Student: The starting design is a 90-residue minibinder: SLFTLTVTFTLRDGSTVTIFAAVDEDDPDGDVIFFNEPSEGVDLTPAEITRELRRRSAALSPELARLIRRYGPTEGLRRLVRLRLRRRRQ

Its target is a PLD phosphodiesterase domain-containing protein from Pentapetalae: MSNKQRIVKLFCPLVSKAVWLVVWDEQRLDLGSIARTFGLDPSTLKLNGHFISRGVDFIASSVTWNSLISFFSARGFSTGKNHQDALIVDGKLTKLGSNNMKSSWDSSLWVISFDH

Computed backbone of the complex, before any changes:
Amino acid sequence: MSNKQRIVKLFCPLVSKAVWLVVWDEQRLDLGSIARTFGLDPSTLKLNGHFISRGVDFIASSVTWNSLISFFSARGFSTGKNHQDALIVDGKLTKLGSNNMKSSWDSSLWVISFDH
Amino acid sequence: SLFTLTVTFTLRDGSTVTIFAAVDEDDPDGDVIFFNEPSEGVDLTPAEITRELRRRSAALSPELARLIRRYGPTEGLRRLVRLRLRRRRQ
Repeated sequence: MSNKQRIVKLFCPLVSKAVWLVVWDEQRLDLGSIARTFGLDPSTLKLNGHFISRGVDFIASSVTWNSLISFFSARGFSTGKNHQDALIVDGKLTKLGSNNMKSSWDSSLWVISFDH
Repeated sequence: SLFTLTVTFTLRDGSTVTIFAAVDEDDPDGDVIFFNEPSEGVDLTPAEITRELRRRSAALSPELARLIRRYGPTEGLRRLVRLRLRRRRQ
């Protein structure tokens, strides 16, 4: 298997929550799963201030983690490779996400499995 | 590595939106990925960004405007980034 594993840190300042993901380079992003992790509306989700899609409007993404990281690295954005370099997650809270803002200071390691 | 076409337009309040259309240089007919970067404080949805692209395309590029008229904003921009990559590789 030539598909490379990596660990990616995500941080959402709005809810002060960080997670670590274990992903494969050729694994496709699951933007819905990321949005649910932070209590965000998936249609408003941004990574490093960017909407990401296969079209200029928001649709289900086919971008791989390798492509995402390559894009951000080439442009000087964070790539989530360490504590100082988290990918910044932003979006609008859902009703359930508003309840997450009342949570205690909690940081956890998450593994998100993406079915191919 | 990615070959990237960049389109930037200004909204009525002076803020900007930048659209990046990227394709793998080693697979010029492959998937095109869009990274849409509204400037800080801009509260547009991707659908609204698409509408603004269509409205402003003629002022940005006659070539883009022709492609958008024929194929729509998404397919027009996809075709443009592929065309630009092929021209560069001559």

How does the binder sit?

Tutor: All structures and outcomes here are computed, not measured. The binder's third strand pairs with a target strand, its F34 and N36 making backbone hydrogen bonds to target S53 and F51. Binder N36, P38, P46 and I49 gather around target F51, while binder F20 and F35 meet target F71. Binder D31 and D43 form salt bridges with target R54 and K92.

Student: Binder T74, in helix 3, rests against target G55. Could you help me understand how T74A affects recognition?

Tutor: Predicted recognition suffers, and the mutant cannot be placed reliably. Alanine may be too small to fill the space beside the glycine.

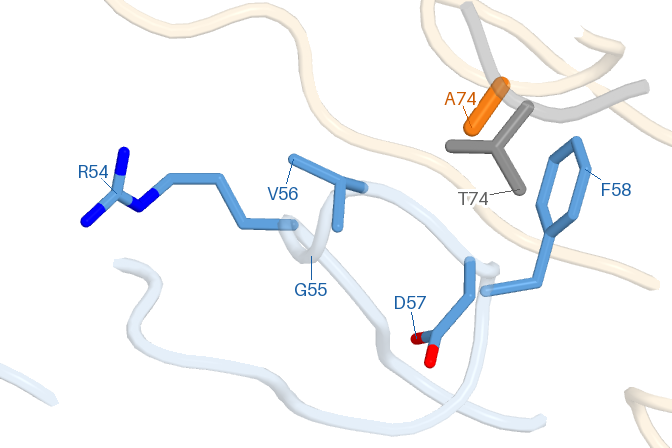
T74A near target R54, G55, V56, D57 and F58, with the old side chain gray, the new one orange and target residues blue. Each close-up shows one of several predicted models, with close polar atoms joined by dashes; the description keeps to bonds found in a majority of the models.

Student: Binder T50, in helix 1, grazes target V56. Is binding enhanced by T50N?

Tutor: No, predicted binding is diminished, with no dependable pose. Asparagine may be too polar for this spot, though so faint a contact explains little.

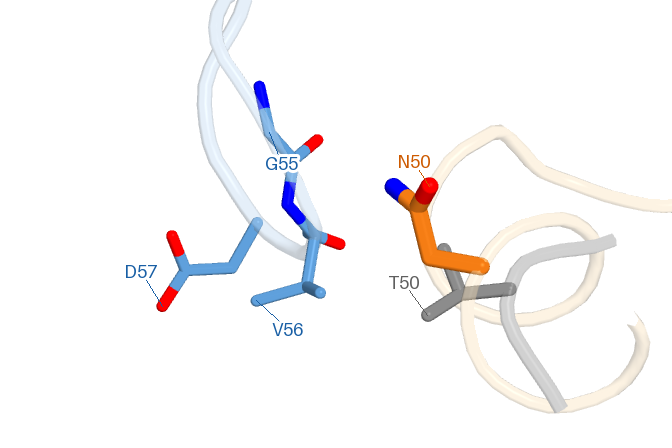
T50N near target G55, V56 and D57.

Student: Binder L2, in strand 1, contacts target F71, and binder T74 meets target G55. Does L2F with T74S raise, lower or preserve binding?

Tutor: It lowers predicted binding and leaves the placement uncertain. Serine, like alanine, lacks threonine's branch, which may matter, but either edit could be responsible.

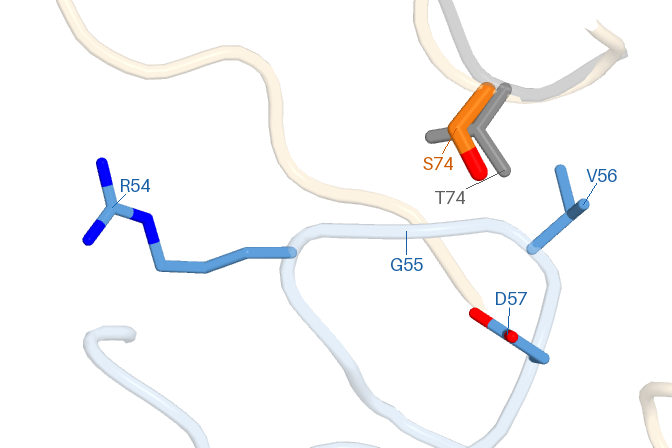
T74S laid onto the parent's pose, near target R54, G55, V56 and D57.

Student: Binder D43, in a loop, pairs with target K92. Does D43G make a better binder?

Tutor: No, a worse one in the prediction, without a settled pose. Glycine removes the charge needed for the salt bridge and may loosen the loop.

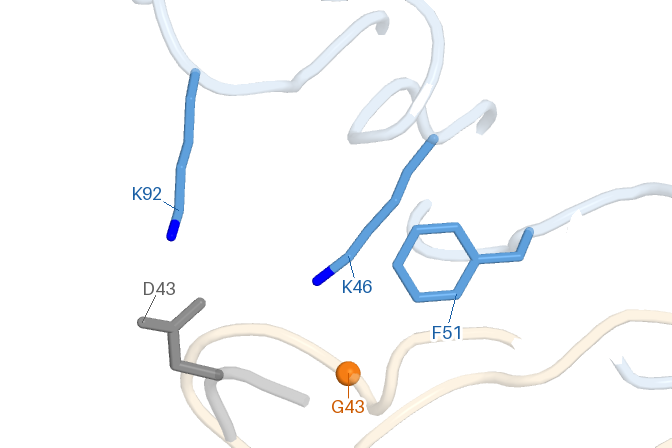
D43G laid onto the parent's pose, near target K46, F51 and K92.

Student: In strand 3, binder F35 touches target I52 and F71, and binder P38 touches target F51. Tell me whether F35W with P38W binds better or worse than the parent sequence.

Tutor: Worse, as modelled, and no clear arrangement emerges. Two tryptophans may crowd the paired strands, though their effects cannot be separated here.

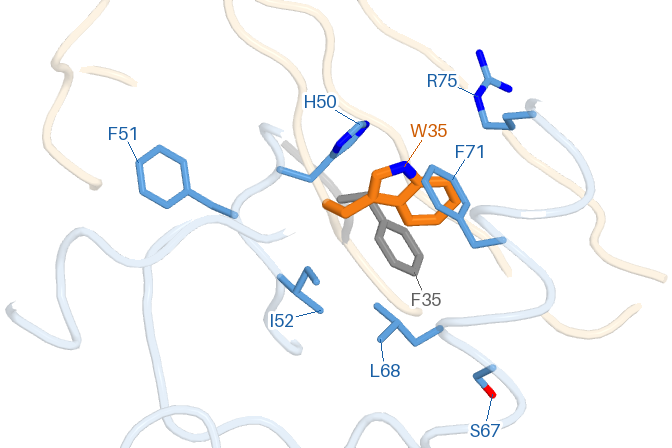
F35W laid onto the parent's pose, with target residues including I52 and F71.

Student: Binder P38 and I49, the latter in helix 1, both lean on target F51. How does P38V with I49F affect recognition?

Tutor: Recognition is predicted to suffer, and the docking is doubtful. Either edit might spoil the fit around that ring.

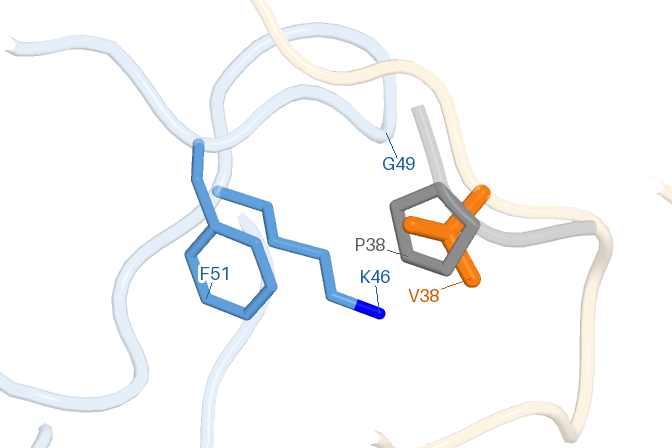
P38V laid onto the parent's pose, near target K46, G49 and F51.

Student: Binder N36, in strand 3, lies against target F51 and bonds to its backbone. Does N36M enhance binding?

Tutor: Yes, predicted binding is greatly enhanced. Methionine keeps both interactions, and its flexible, nonpolar side chain probably suits the aromatic ring better than a polar amide, which is costly to strip of water. N36M joins the parent sequence.

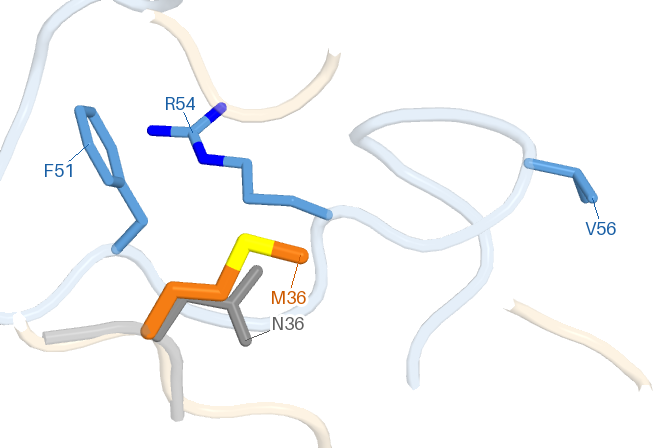
N36M near target F51, R54 and V56.

Student: Binder L2 now only brushes target S67 and F71. Indicate whether L2I raises, lowers or preserves binding.

Tutor: It lowers computed binding. Isoleucine just reaches target S70 instead, and such light contacts offer no clear explanation.

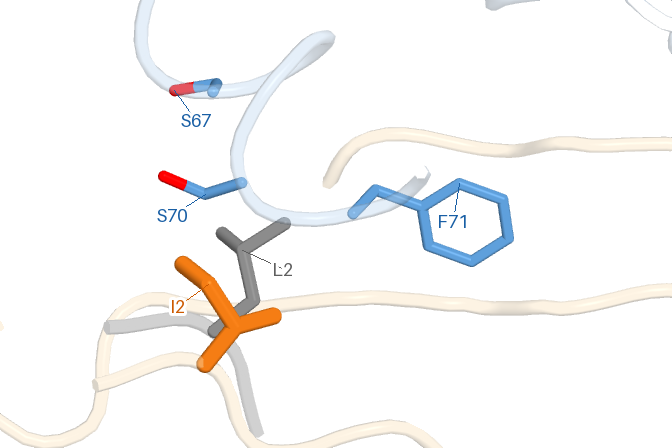
L2I near target S67, S70 and F71.

Student: Binder P46, in helix 1, sits against target F51. Does P46W improve the binder?

Tutor: No, it is predicted to be far worse, with no trustworthy pose. Compact proline suits the start of a helix, and tryptophan probably overfills the space beside target F51.

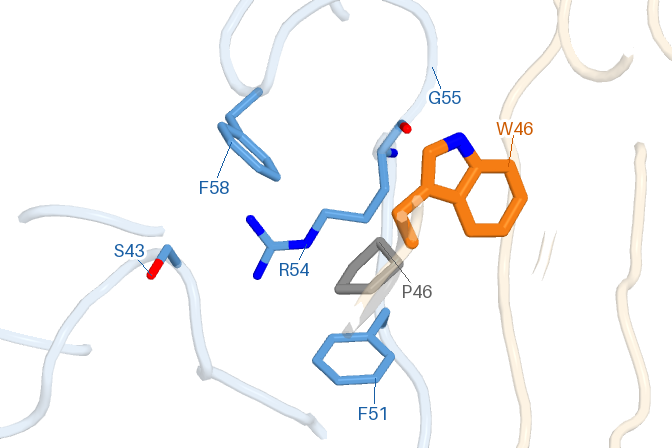
P46W laid onto the parent's pose, with target residues including S43, F51 and F58.

Student: Binder P38 also contacts target F51. Does P38H bind better or worse than the parent sequence?

Tutor: Far worse, by prediction, and its position is unresolved. A larger, more polar ring may not reproduce proline's close fit.

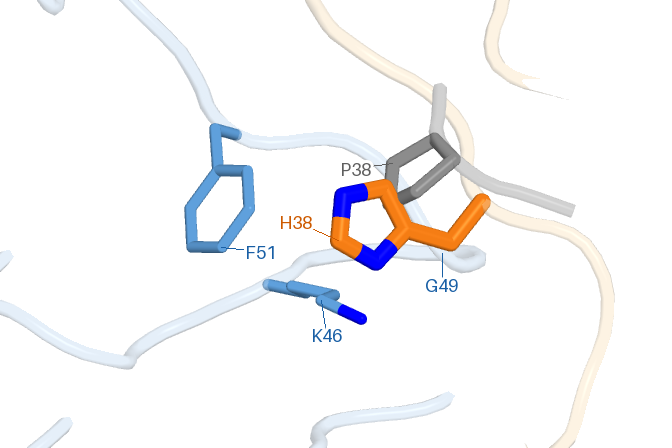
P38H laid onto the parent's pose, near target K46, G49 and F51.

Student: I wonder what P38I, at that same contact with target F51, does to recognition.

Tutor: Modelled recognition suffers badly, again without a reliable placement. Being nonpolar is apparently not enough, so proline's shape or backbone restraint may be what counts.

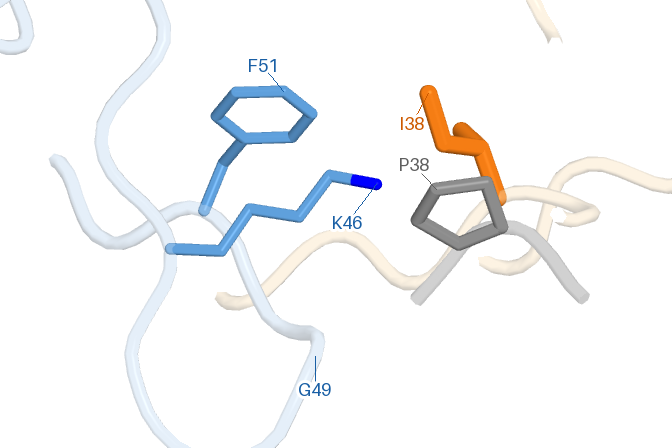
P38I near target K46, G49 and F51.

Student: Is binding enhanced by P38W alone, replacing that proline beside target F51?

Tutor: No, it is expected to be sharply diminished, and no convincing pose appears. Every replacement tried is bulkier and frees the backbone, so either feature could explain the losses.

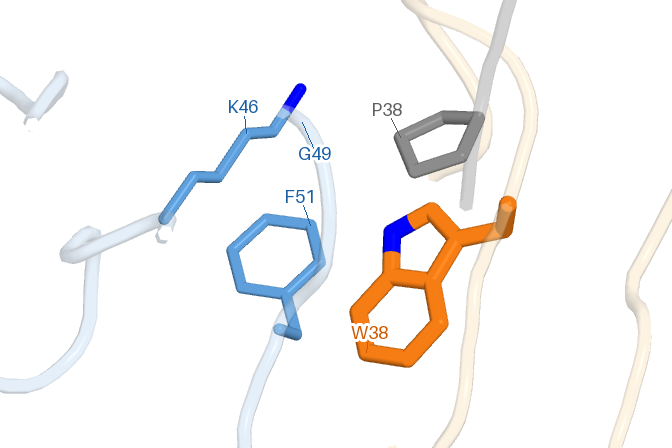
P38W near target K46, G49 and F51.

Student: Binder F20, in strand 2, touches target H50, F71 and R75, while the binder's own Y71, in helix 2, has no lasting target contact. Does F20Y with Y71F raise, lower or preserve binding?

Tutor: It raises predicted binding. Binder Y20 keeps the same partners, but the pose moves: binder L2 settles against target F71, and binder T4 lies against target R75 and hydrogen-bonds to it. Tyrosine's hydroxyl may suit this partly polar patch, though neither edit is tested alone. Both enter the parent sequence.

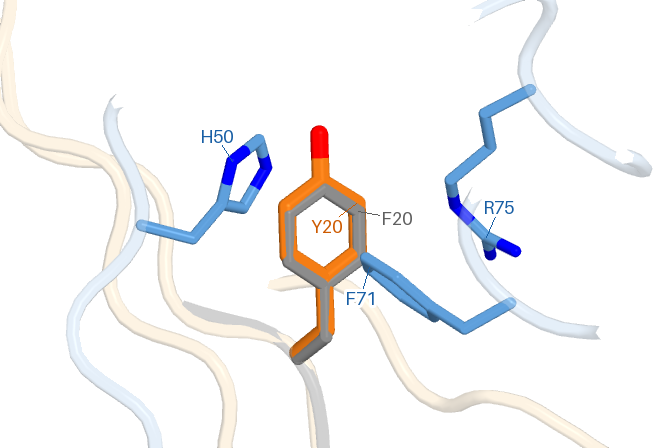
F20Y near target H50, F71 and R75.

Student: Binder L2 now rests on target F71, and binder L44, in a loop, skims target F51. Does L2P with L44R make a better binder?

Tutor: No, a far worse one, as computed. The binder shifts, its P2 finds no steady partner, and its T4 loses its packing against target R75. Binder R44 still only skims target F51. Proline may disturb strand 1, but the arginine could share the blame.

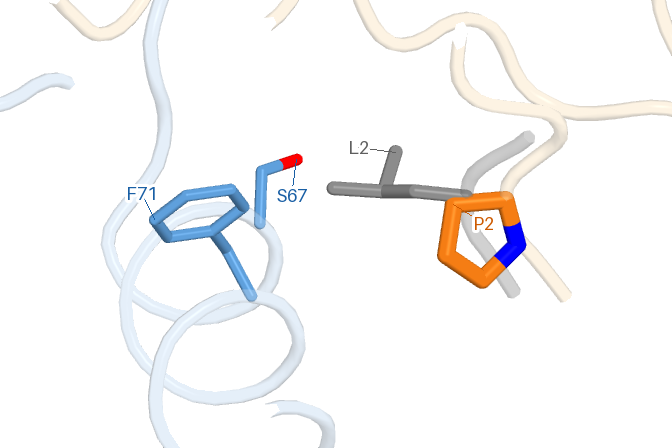
L2P near target S67 and F71.

Student: Binder T4, in strand 1, both nestles against target R75 and hydrogen-bonds to it. Tell me whether T4Q leaves binding better or worse.

Tutor: Far worse, in the prediction. Glutamine keeps a hydrogen bond to that arginine, but the packing goes and the pose changes. Threonine's short, branched shape, which also favors strands, seems to matter beyond its polarity.

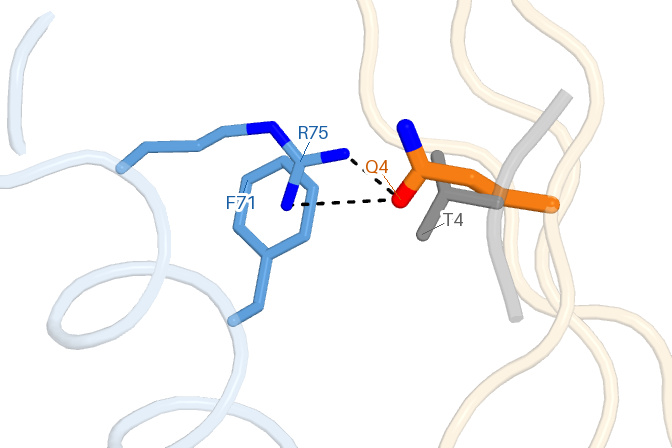
T4Q near target F71 and R75.

Student: In this parent sequence, binder loop residues D31 and L44 lightly touch target S62 and F51, respectively. What does D31A with L44F do to recognition?

Tutor: Predicted recognition suffers greatly, leaving the docking uncertain. Alanine removes a charge that can pair with target R54, and phenylalanine may crowd target F51, but neither cause is isolated.

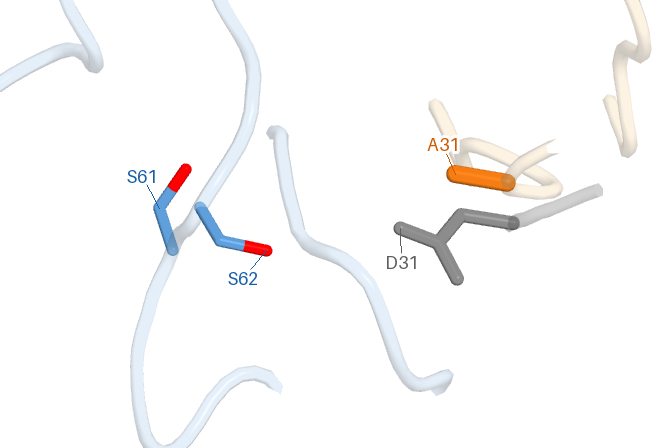
D31A near target S61 and S62.

Student: Binder T50 now grazes target F58. Is binding enhanced by T50W?

Tutor: Yes, modelled binding is enhanced. The pose adjusts, binder W50 just brushes target G55, and binder L2 no longer rests on target F71. A large, mostly nonpolar ring may suit this edge where asparagine does not, but the contacts don't explain the gain. T50W is carried forward.

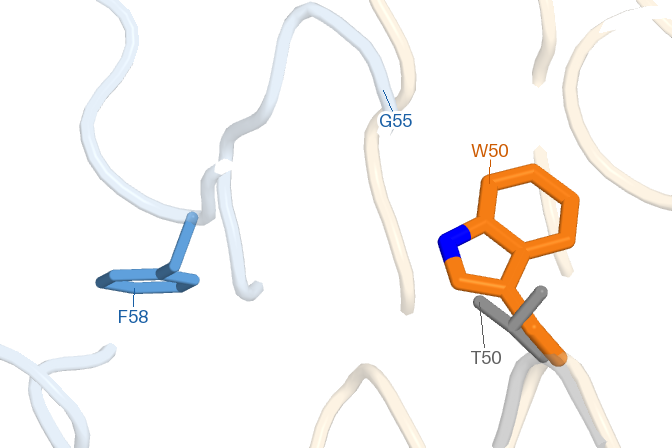
T50W near target G55 and F58.

Student: Binder F34, in strand 3, bonds to the backbone of target S53 and lies across target S53, R54 and G55. Does F34Q raise, lower or preserve binding?

Tutor: It lowers predicted binding steeply, and no firm pose remains. Glutamine could make the same backbone bond, so the likely loss is the flat ring covering that stretch.

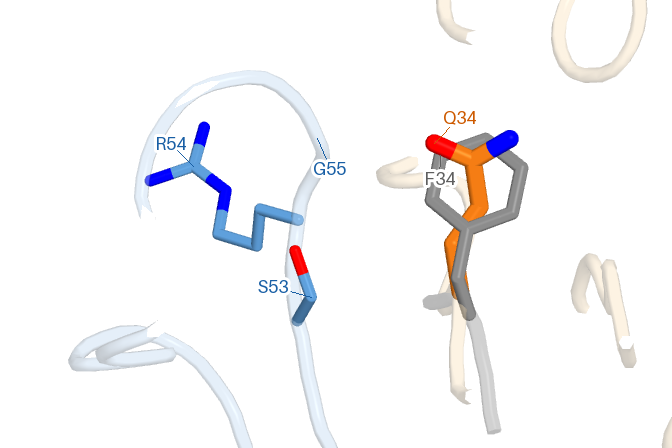
F34Q laid onto the parent's pose, near target S53, R54 and G55.

Student: Binder F35 sits against target I52 and F71. Does F35V make a better binder?

Tutor: No, a far worse one is predicted, with no dependable placement. Valine suits strands but is probably too short to reach across this hydrophobic patch.

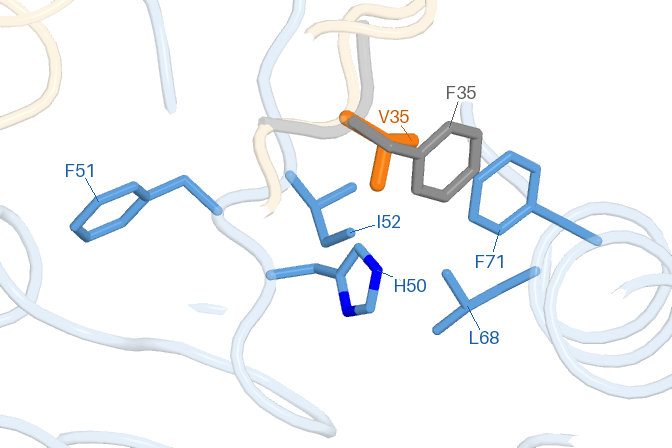
F35V near target H50, F51, I52, L68 and F71.

Student: Which design ranks best overall?

Tutor: The one carrying F20Y, N36M, T50W and Y71F, which ranks far above the start and has a confidently predicted interface: SLFTLTVTFTLRDGSTVTIYAAVDEDDPDGDVIFFMEPSEGVDLTPAEIWRELRRRSAALSPELARLIRRFGPTEGLRRLVRLRLRRRRQ

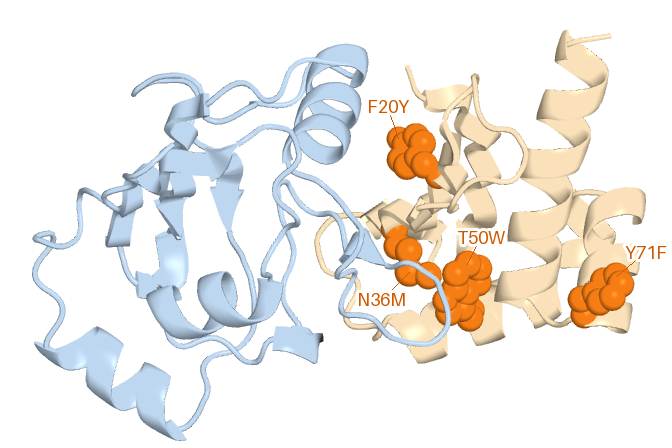
The whole final complex, with the target pale blue, the binder pale orange and side chains that differ from the start as orange spheres.

Student: So what does this target want from a binder?

Tutor: The predictions favor a strand that pairs with the backbone of target F51 and S53, backed by closely fitting nonpolar side chains. Around target F51, that means binder M36, the clearest single gain, with P38, P46 and I49. They also favor aromatic rings, with binder F34 over target S53 to G55 and binder F35 against target I52 and F71.

Near target R75, they favor binder T4, along with Y20, whose support comes only in combination with Y71F. Elsewhere they favor acidic D43 on the binder opposite target K92, and binder T74 and W50 near target G55. The best design also links binder D31 and R78 to target R54.

They argue against swapping the interface prolines for bulkier residues, giving up the rings at binder positions 34 and 35, or assuming that a preserved hydrogen bond makes up for lost packing.